How does an antibody hold on to a surface that is both greasy and charged? The site on this target, a CsbD family protein from Sphingobacterium, spreads aromatic, acidic and basic side chains across helices and loops. A binder has to cover nonpolar surface without burying charges that have no partner.

Target sequence: MESQDFNFKGKWDVVKERIREEFPDIPEEDFNYQEGKEEDVYGRFQQRFGKSRQEIQDWFNRLDKR

Starting antibody Fv, heavy and light variable domains: VH: QVQLVQSGAEVKKPGSSVKVSCKASGGNSNIPNVSWVRQAPGQGLEWMGWIFNIFDKINYAQKFQGRVIITADESSNTAYMELNSLKSEDTAVYYCAKYRLTLLPDGSLLELPEGEIWGQGTMVTVSS VL: DIVLTQTPLSLPVSLGDQASISCRSSQSLLGSDGNNYLHWYLQKPGQSPKLLIYKASNRASGVPDRFSGSGSGTDFTLKISRVEAEDLGVYFCSQSINIKYRTFGAGTKLELK

Modelled complex:
Amino acid sequence: MESQDFNFKGKWDVVKERIREEFPDIPEEDFNYQEGKEEDVYGRFQQRFGKSRQEIQDWFNRLDKR
Amino acid sequence: QVQLVQSGAEVKKPGSSVKVSCKASGGNSNIPNVSWVRQAPGQGLEWMGWIFNIFDKINYAQKFQGRVIITADESSNTAYMELNSLKSEDTAVYYCAKYRLTLLPDGSLLELPEGEIWGQGTMVTVSS
Amino acid sequence: DIVLTQTPLSLPVSLGDQASISCRSSQSLLGSDGNNYLHWYLQKPGQSPKLLIYKASNRASGVPDRFSGSGSGTDFTLKISRVEAEDLGVYFCSQSINIKYRTFGAGTKLELK
Repeated sequence: MESQDFNFKGKWDVVKERIREEFPDIPEEDFNYQEGKEEDVYGRFQQRFGKSRQEIQDWFNRLDKR
Repeated sequence: QVQLVQSGAEVKKPGSSVKVSCKASGGNSNIPNVSWVRQAPGQGLEWMGWIFNIFDKINYAQKFQGRVIITADESSNTAYMELNSLKSEDTAVYYCAKYRLTLLPDGSLLELPEGEIWGQGTMVTVSS
Repeated sequence: DIVLTQTPLSLPVSLGDQASISCRSSQSLLGSDGNNYLHWYLQKPGQSPKLLIYKASNRASGVPDRFSGSGSGTDFTLKISRVEAEDLGVYFCSQSINIKYRTFGAGTKLELK
């Protein structure tokens, strides 16, 4: 299966709200995103969830398909 | 405002299987984390298993390991619990429940029961 | 597995009595965040369980203040300061310290004498 980059610019607002619905305790600053700084978001989520960058990217892409 | 609606009551013979559905509707109805709990008549609550589909985590209670299959279909927002090799002792009301999650400082994930949603229950009767 | 032991299993009361139910865990339910992941449910006949108390001492939305929870680690208590008819039913404790499995106590039936 080819890995697909997650489209932060187009999809982050929707995906972050879906994450908040499942994990209400995640600090607001973990959701901070600036264009070009996508790896900062991945790094925070990798640390918080103990998952690889690929696992986090796949998760964001699955949330987007809703 | 999410609601969980379960499939209807079933009467089954010993040795057969049952597959109970649990459909999420209303609100933003993603169903990636559903627990299944049963209750035999006049008895307590018995946790059967849990699916957190996004990270491919599925856990079954040891008692049901090998007999239960829990799945989710994200396209239909429906979770399923299949129980095989039914016995009369499996007569019970089967509930699905959706919990929110909390992430502890040590990286552990825990269920956060505040705001939990339960389905209405599905009676499964196993009789010879 | 984490075993939850409730006592008593049956608690006959008169309306207006104070009631106390114990839940003892085989392992600590204290999370790394300092919260105890022990919860209390009430199940009325013909209904699914409803959350009363979460994280040992926090009342769920809409739960009257006559319900209170206390305890830490392995020993927990639910108290009802003045039992009303709507409080009758079966009370369960439940733990969620490990996402891989959840367990319930056997239940305590609160019933009229």

Every structure and effect on binding here is a computed estimate, presumably a reasonable one, and none is a measurement. Residues are numbered sequentially along each chain, not by an antibody numbering scheme. Binder residues are marked heavy or light, and CDR-H1 to CDR-H3 are the heavy chain's binding loops. Each mutation is compared with the parent, the best design so far. The first parent cannot be placed reliably on the target.

## Trial 1: heavy L109→I

Might heavy L109→I make this a weaker binder in the model?

Prediction: Not weaker, just about equivalent. The mutation moves a branch point in CDR-H3 while keeping the side chain's size and greasiness. Neither version settles convincingly on the target, so there are no contacts to compare, and the parent stays.

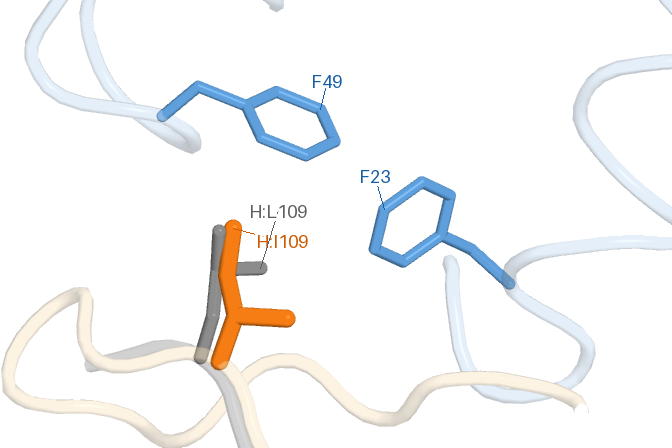
Heavy L109→I with target F23 and F49, with the old side chain gray, the new one orange and target residues blue, as in every close-up. In every panel, a dashed line is a polar contact in that particular model; the text follows the consensus of the predictions, so the two can differ.

## Trial 2: heavy N30→D

What is your verdict on heavy N30→D: a help, a hindrance or neither?

Prediction: Neither, really. Aspartate brings a negative charge to CDR-H1 with little change in shape. The binder's placement remains uncertain, and asparagine is retained.

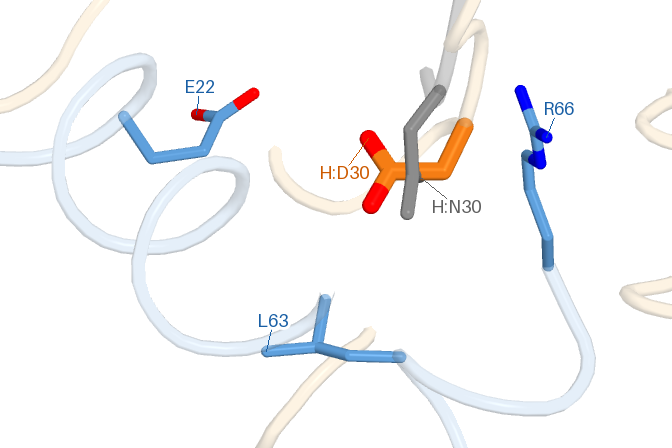
Heavy N30→D with target E22, L63 and R66.

## Trial 3: heavy N33→Y

Does heavy N33→Y sacrifice predicted binding strength?

Prediction: No, it is roughly preserved. A large aromatic side chain replaces a small amide in CDR-H1, but no dependable interface appears with either. The parent is unchanged.

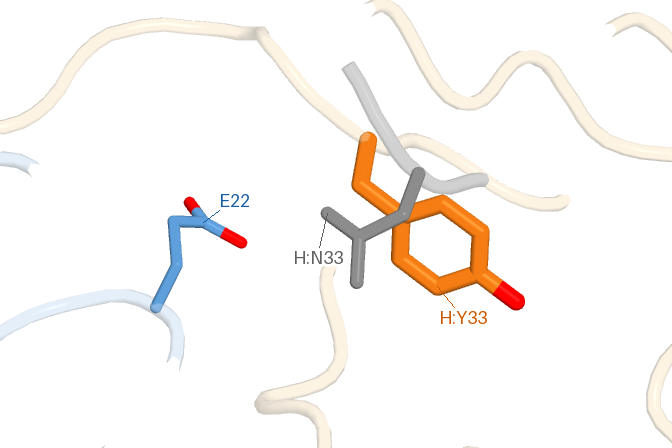
Heavy N33→Y with target E22.

## Trial 4: heavy R100→K

How does heavy R100→K compare with the parent?

Prediction: It probably matches the parent. This CDR-H3 position keeps its positive charge, trading a flat guanidinium group for a compact amine. The complex is still poorly defined, and arginine stays.

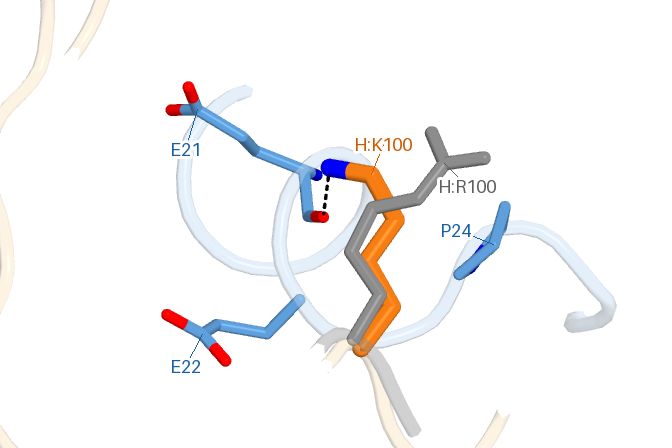
Heavy R100→K with target E21, E22 and P24.

## Trial 5: heavy N53→Q

Hypothetically, would heavy N53→Q make modelled binding worse or better?

Prediction: Neither better nor worse. Glutamine extends this CDR-H2 amide by one carbon, without resolving where the binder sits. The starting design remains the parent.

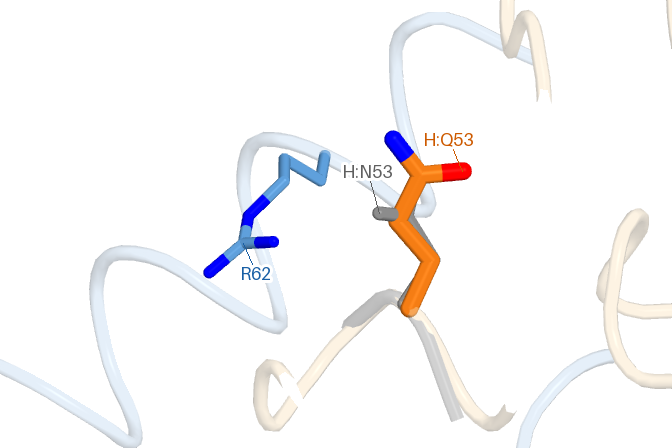
Heavy N53→Q with target R62.

## Trial 6: heavy L103→V

Would you expect heavy L103→V to make this a weaker binder?

Prediction: Not weaker; stronger, in fact. With leucine at this CDR-H3 position, the binder has no reliable placement. With valine it has one, and the new side chain rests against target F23, R48 and F49.

Valine is still nonpolar, but it is shorter and branches closer to the backbone. It may fit beside the two aromatic rings more easily, or steady the loop in a suitable shape. The mutation is carried forward.

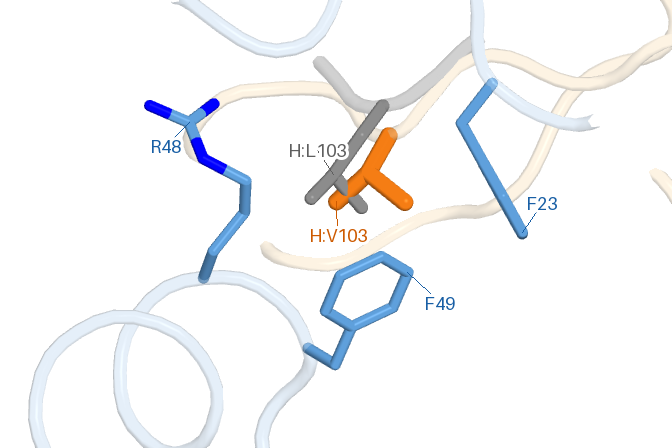
Heavy L103→V with target F23, R48 and F49.

## Trial 7: heavy T102→W

Is heavy T102→W a help, a hindrance or neither?

Prediction: A hindrance, and a large one. In the parent, this CDR-H3 threonine hydrogen-bonds to target D25. With tryptophan, the whole complex becomes uncertain. A small hydroxyl side chain is a natural partner for a carboxylate, and the bulky indole probably forfeits that bond while crowding its neighbours. Threonine stays.

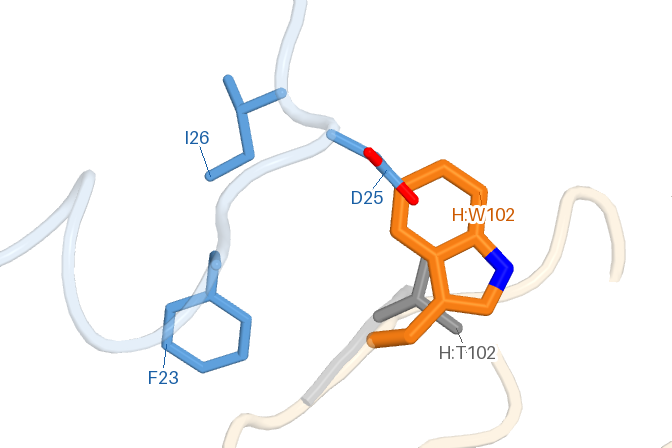
Heavy T102→W with target F23, D25 and I26.

## Trial 8: heavy F55→Y

Does heavy F55→Y give up any computed binding strength?

Prediction: No, strength is about the same. The CDR-H2 phenylalanine lies against target F49, K51 and W59, whereas tyrosine, with its added hydroxyl, keeps only W59.

Elsewhere, heavy I54 gains a backbone hydrogen bond to target W59, and heavy D56 a salt bridge with target R66. Target R62 loses its bonds to heavy N53 and E74, and heavy L109 leaves target F49. The gains and losses appear to cancel, and the parent stands.

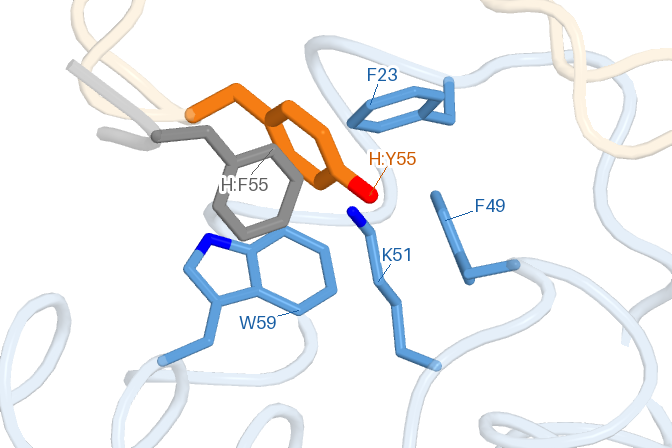
Heavy F55→Y with target F23, F49, K51 and W59, the old binder overlaid on the new pose.

## Trial 9: heavy L109→W

How would you rate heavy L109→W against the parent?

Prediction: It probably performs about equally. Leucine and tryptophan both lean on target F23 and F49 from CDR-H3. Heavy I31 gains contact with target L63 and heavy I54 with target R62, while heavy V103 loses target R48. There seems to be room for a larger nonpolar group here, but no net reward for it. Leucine is kept.

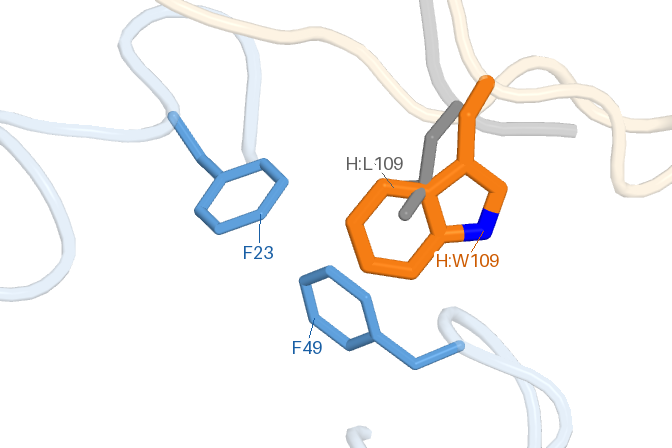
Heavy L109→W with target F23 and F49.

## Trial 10: heavy L101→V

Would heavy L101→V leave predicted binding worse or better?

Prediction: Worse. This CDR-H3 leucine touches target F23, and its backbone hydrogen-bonds to the backbone of target E22. The valine version has no trustworthy placement.

Valine has the same backbone groups, but it may fall short of the ring or shift the backbone out of line. The substitution that helps at heavy position 103 therefore does not transfer to a site two residues away. Leucine stays.

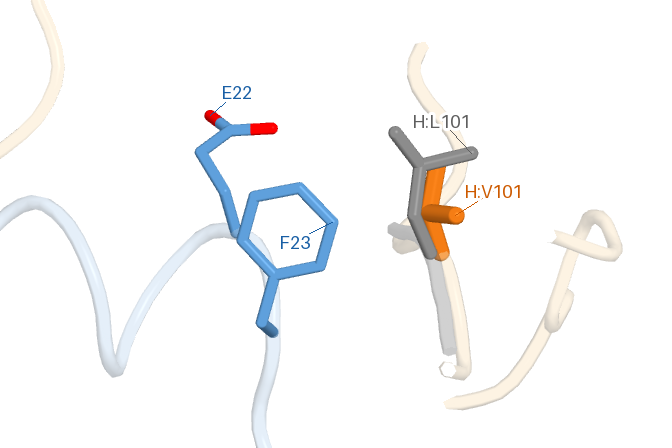
Heavy L101→V with target E22 and F23.

## Trial 11: heavy N28→D

Might heavy N28→D weaken modelled binding?

Prediction: Not weaker, just equivalent. The CDR-H1 asparagine only grazes target R18 and E21. Aspartate forms a salt bridge with the arginine but also brings its negative charge near the glutamate, so attraction and repulsion plausibly offset each other. Heavy P32 also gains contact with target E22, while heavy V103 loses target F23. The mutation is not kept.

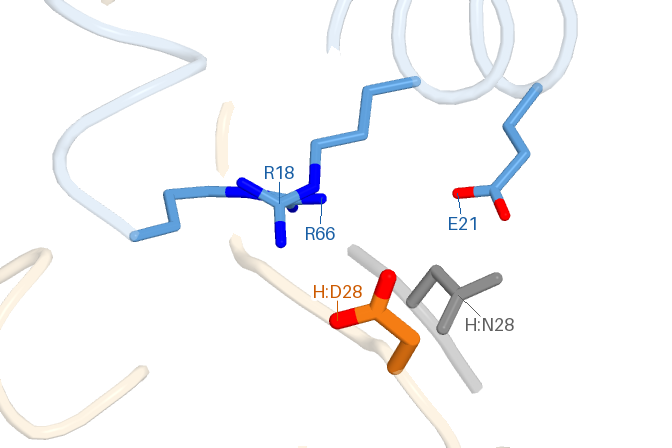
Heavy N28→D with target R18, E21 and R66.

## Trial 12: heavy F55→I

Could you give a verdict on heavy F55→I: help, hindrance or neither?

Prediction: A help. Phenylalanine sits against target F49, K51 and W59, while isoleucine merely brushes target F23 and W59. Its neighbour, heavy I54, trades packing against target W59 for a backbone hydrogen bond to it, and gains contact with target L63. Target R62 loses its hydrogen bond with heavy N53 and its salt bridge with heavy E74.

Removing the ring may let CDR-H2 settle more comfortably. However, tyrosine produces the same backbone bond with no overall gain, so the contacts do not fully explain the result. The mutation joins heavy L103→V in the parent.

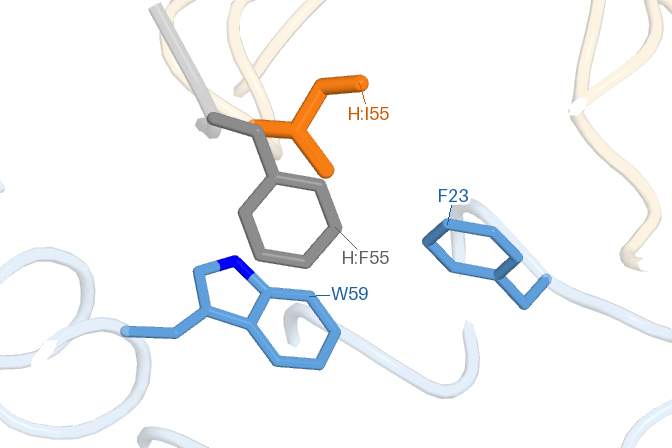
Heavy F55→I with target F23 and W59, the old binder overlaid on the new pose.

## Trial 13: heavy T102→S

Does heavy T102→S cost any predicted binding strength?

Prediction: No, strength is preserved. Serine lacks threonine's methyl group but keeps the hydrogen bond to target D25, although heavy V103 loses contact with target F23. Set beside the tryptophan result, this suggests that a small side chain bearing a hydroxyl is what matters. With no gain, threonine remains.

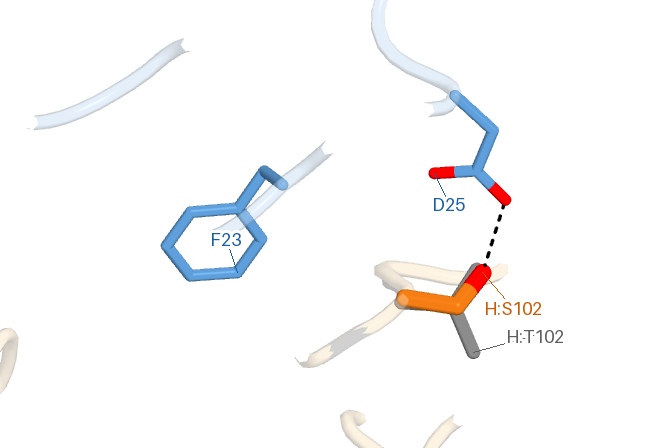
Heavy T102→S with target F23 and D25.

## Trial 14: heavy G107→S

How does heavy G107→S fare against the parent?

Prediction: It probably outperforms the parent. Glycine at this CDR-H3 position hardly reaches target F49. Serine nestles against that residue and hydrogen-bonds to the backbone of target R48 and G50 on either side.

A short polar side chain suits the backbone groups left exposed where a helix gives way to a loop. These bonds likely outweigh the contact lost between heavy V103 and target F23. The mutation is carried forward.

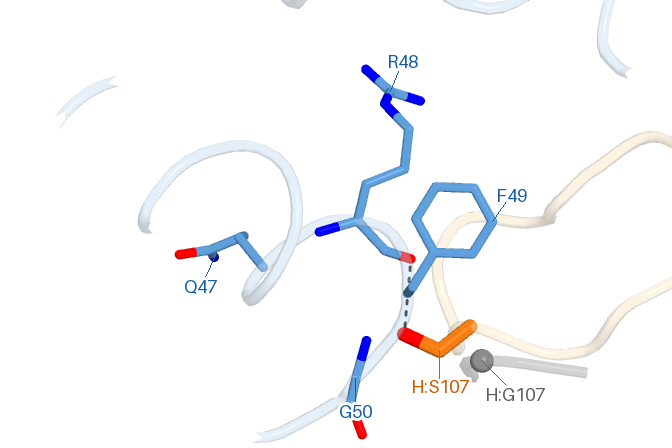
Heavy G107→S with target Q47, R48, F49 and G50.

## Trial 15: heavy K57→E

Hypothetically, would computed binding be worse or better with heavy K57→E?

Prediction: Neither. This reverses a charge in CDR-H2, but neither side chain makes lasting contact with the target, which probably explains why so drastic a swap matters so little. Lysine stays.

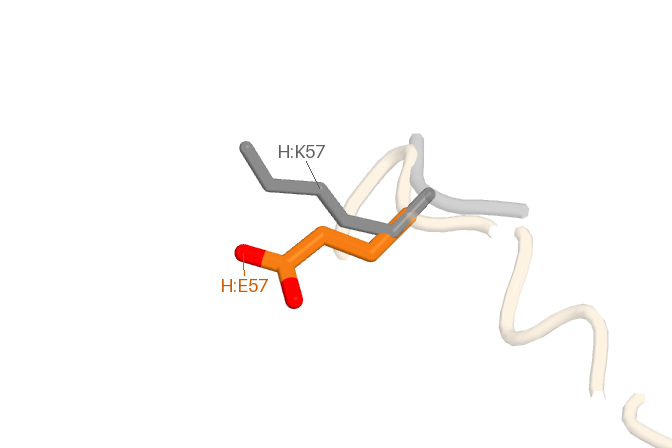
Heavy K57→E, with no target residue near enough to draw.

## Trial 16: heavy N53→S

Can you tell whether heavy N53→S makes a weaker binder in the model?

Prediction: Not weaker, just comparable. In the current parent, this CDR-H2 asparagine has no persistent partner on the target, and the smaller serine finds none either. There seems to be little to lose, and the parent is retained.

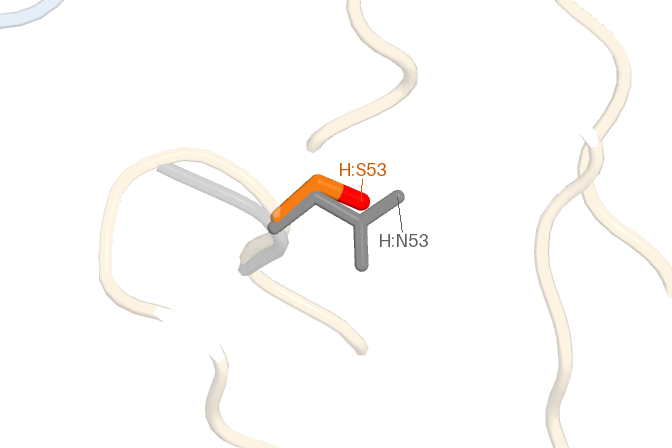
Heavy N53→S, with no target residue close enough to show.

## Trial 17: heavy V103→E

Would you call heavy V103→E a help, a hindrance or neither?

Prediction: A severe hindrance. Valine lies against target R48 and F49, and with glutamate the binder can no longer be placed with confidence. An arginine nearby might seem to invite an acid, but this position apparently needs compact nonpolar packing. Glutamate is longer, and its charge is costly to remove from water. Valine stays.

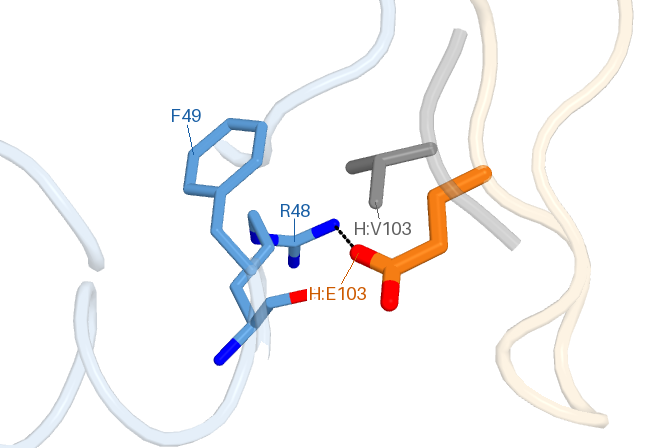
Heavy V103→E with target R48 and F49.

## Trial 18: heavy N28→Y

Does heavy N28→Y sacrifice expected binding strength?

Prediction: No, it holds about steady. Tyrosine turns asparagine's glancing contact with target E21 into fuller packing, and heavy N30 comes to rest on target R18. As with aspartate, new contacts bring no clear benefit, suggesting that this position contributes little. The parent is kept.

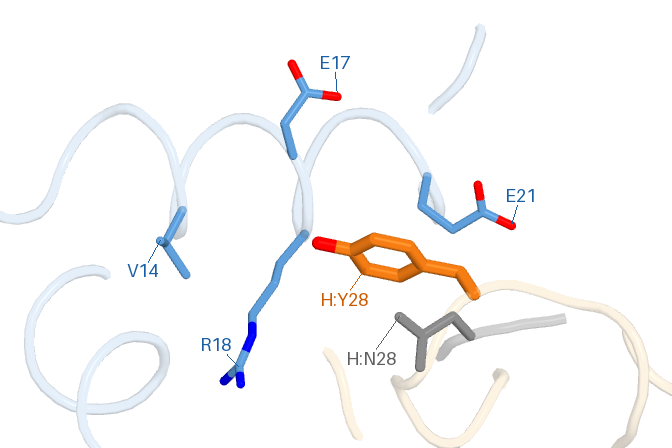
Heavy N28→Y with target V14, E17, R18 and E21.

## What this target wants

The best design overall carries heavy F55→I/L103→V/G107→S. It is predicted to be far better than the start, and its interface is modelled with confidence.

Final sequence: VH: QVQLVQSGAEVKKPGSSVKVSCKASGGNSNIPNVSWVRQAPGQGLEWMGWIFNIIDKINYAQKFQGRVIITADESSNTAYMELNSLKSEDTAVYYCAKYRLTVLPDSSLLELPEGEIWGQGTMVTVSS VL: DIVLTQTPLSLPVSLGDQASISCRSSQSLLGSDGNNYLHWYLQKPGQSPKLLIYKASNRASGVPDRFSGSGSGTDFTLKISRVEAEDLGVYFCSQSINIKYRTFGAGTKLELK

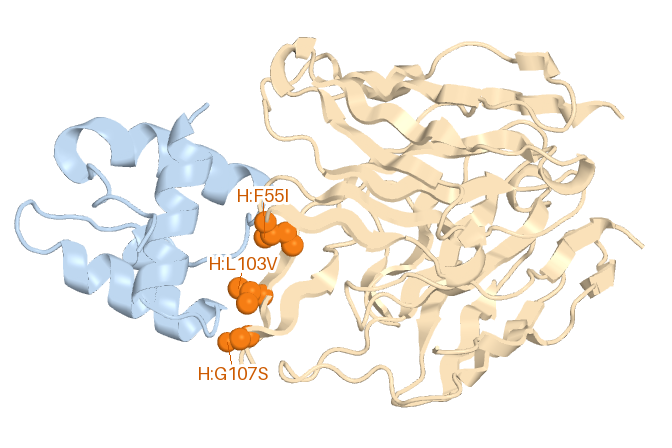
The whole final complex, with the target pale blue, the binder pale orange and side chains that differ from the start as orange spheres.

The predictions favor an interface carried by the heavy chain, with nonpolar side chains gathered on target F23 and F49. Heavy L101, V103 and L109 supply them from CDR-H3, and size matters differently at each: leucine is preferred to valine at 101, valine to leucine at 103, and 109 accepts leucine or tryptophan. In CDR-H2, heavy I54 meets target E22, F23 and L63 and makes a backbone hydrogen bond to target W59. Next door, heavy 55 does better with isoleucine than with either aromatic residue tried.

Beside this patch, the predictions favor small hydroxyl side chains: threonine or serine at heavy 102 for target D25, and serine at heavy 107 for the backbone of target R48 and G50. The final model also pairs target E22 with heavy S29, N33 and K98, target R62 with heavy D56, and target R66 with heavy E74 in the framework, while heavy R100 and L112 cover target P24. The trials do not establish what each of these further contacts is worth.

Changes at heavy 28, 53 and 57 make little predicted difference. The things to avoid are bulk at heavy 102, a shortened side chain at heavy 101, and a negative charge at heavy 103, even with a target arginine beside it.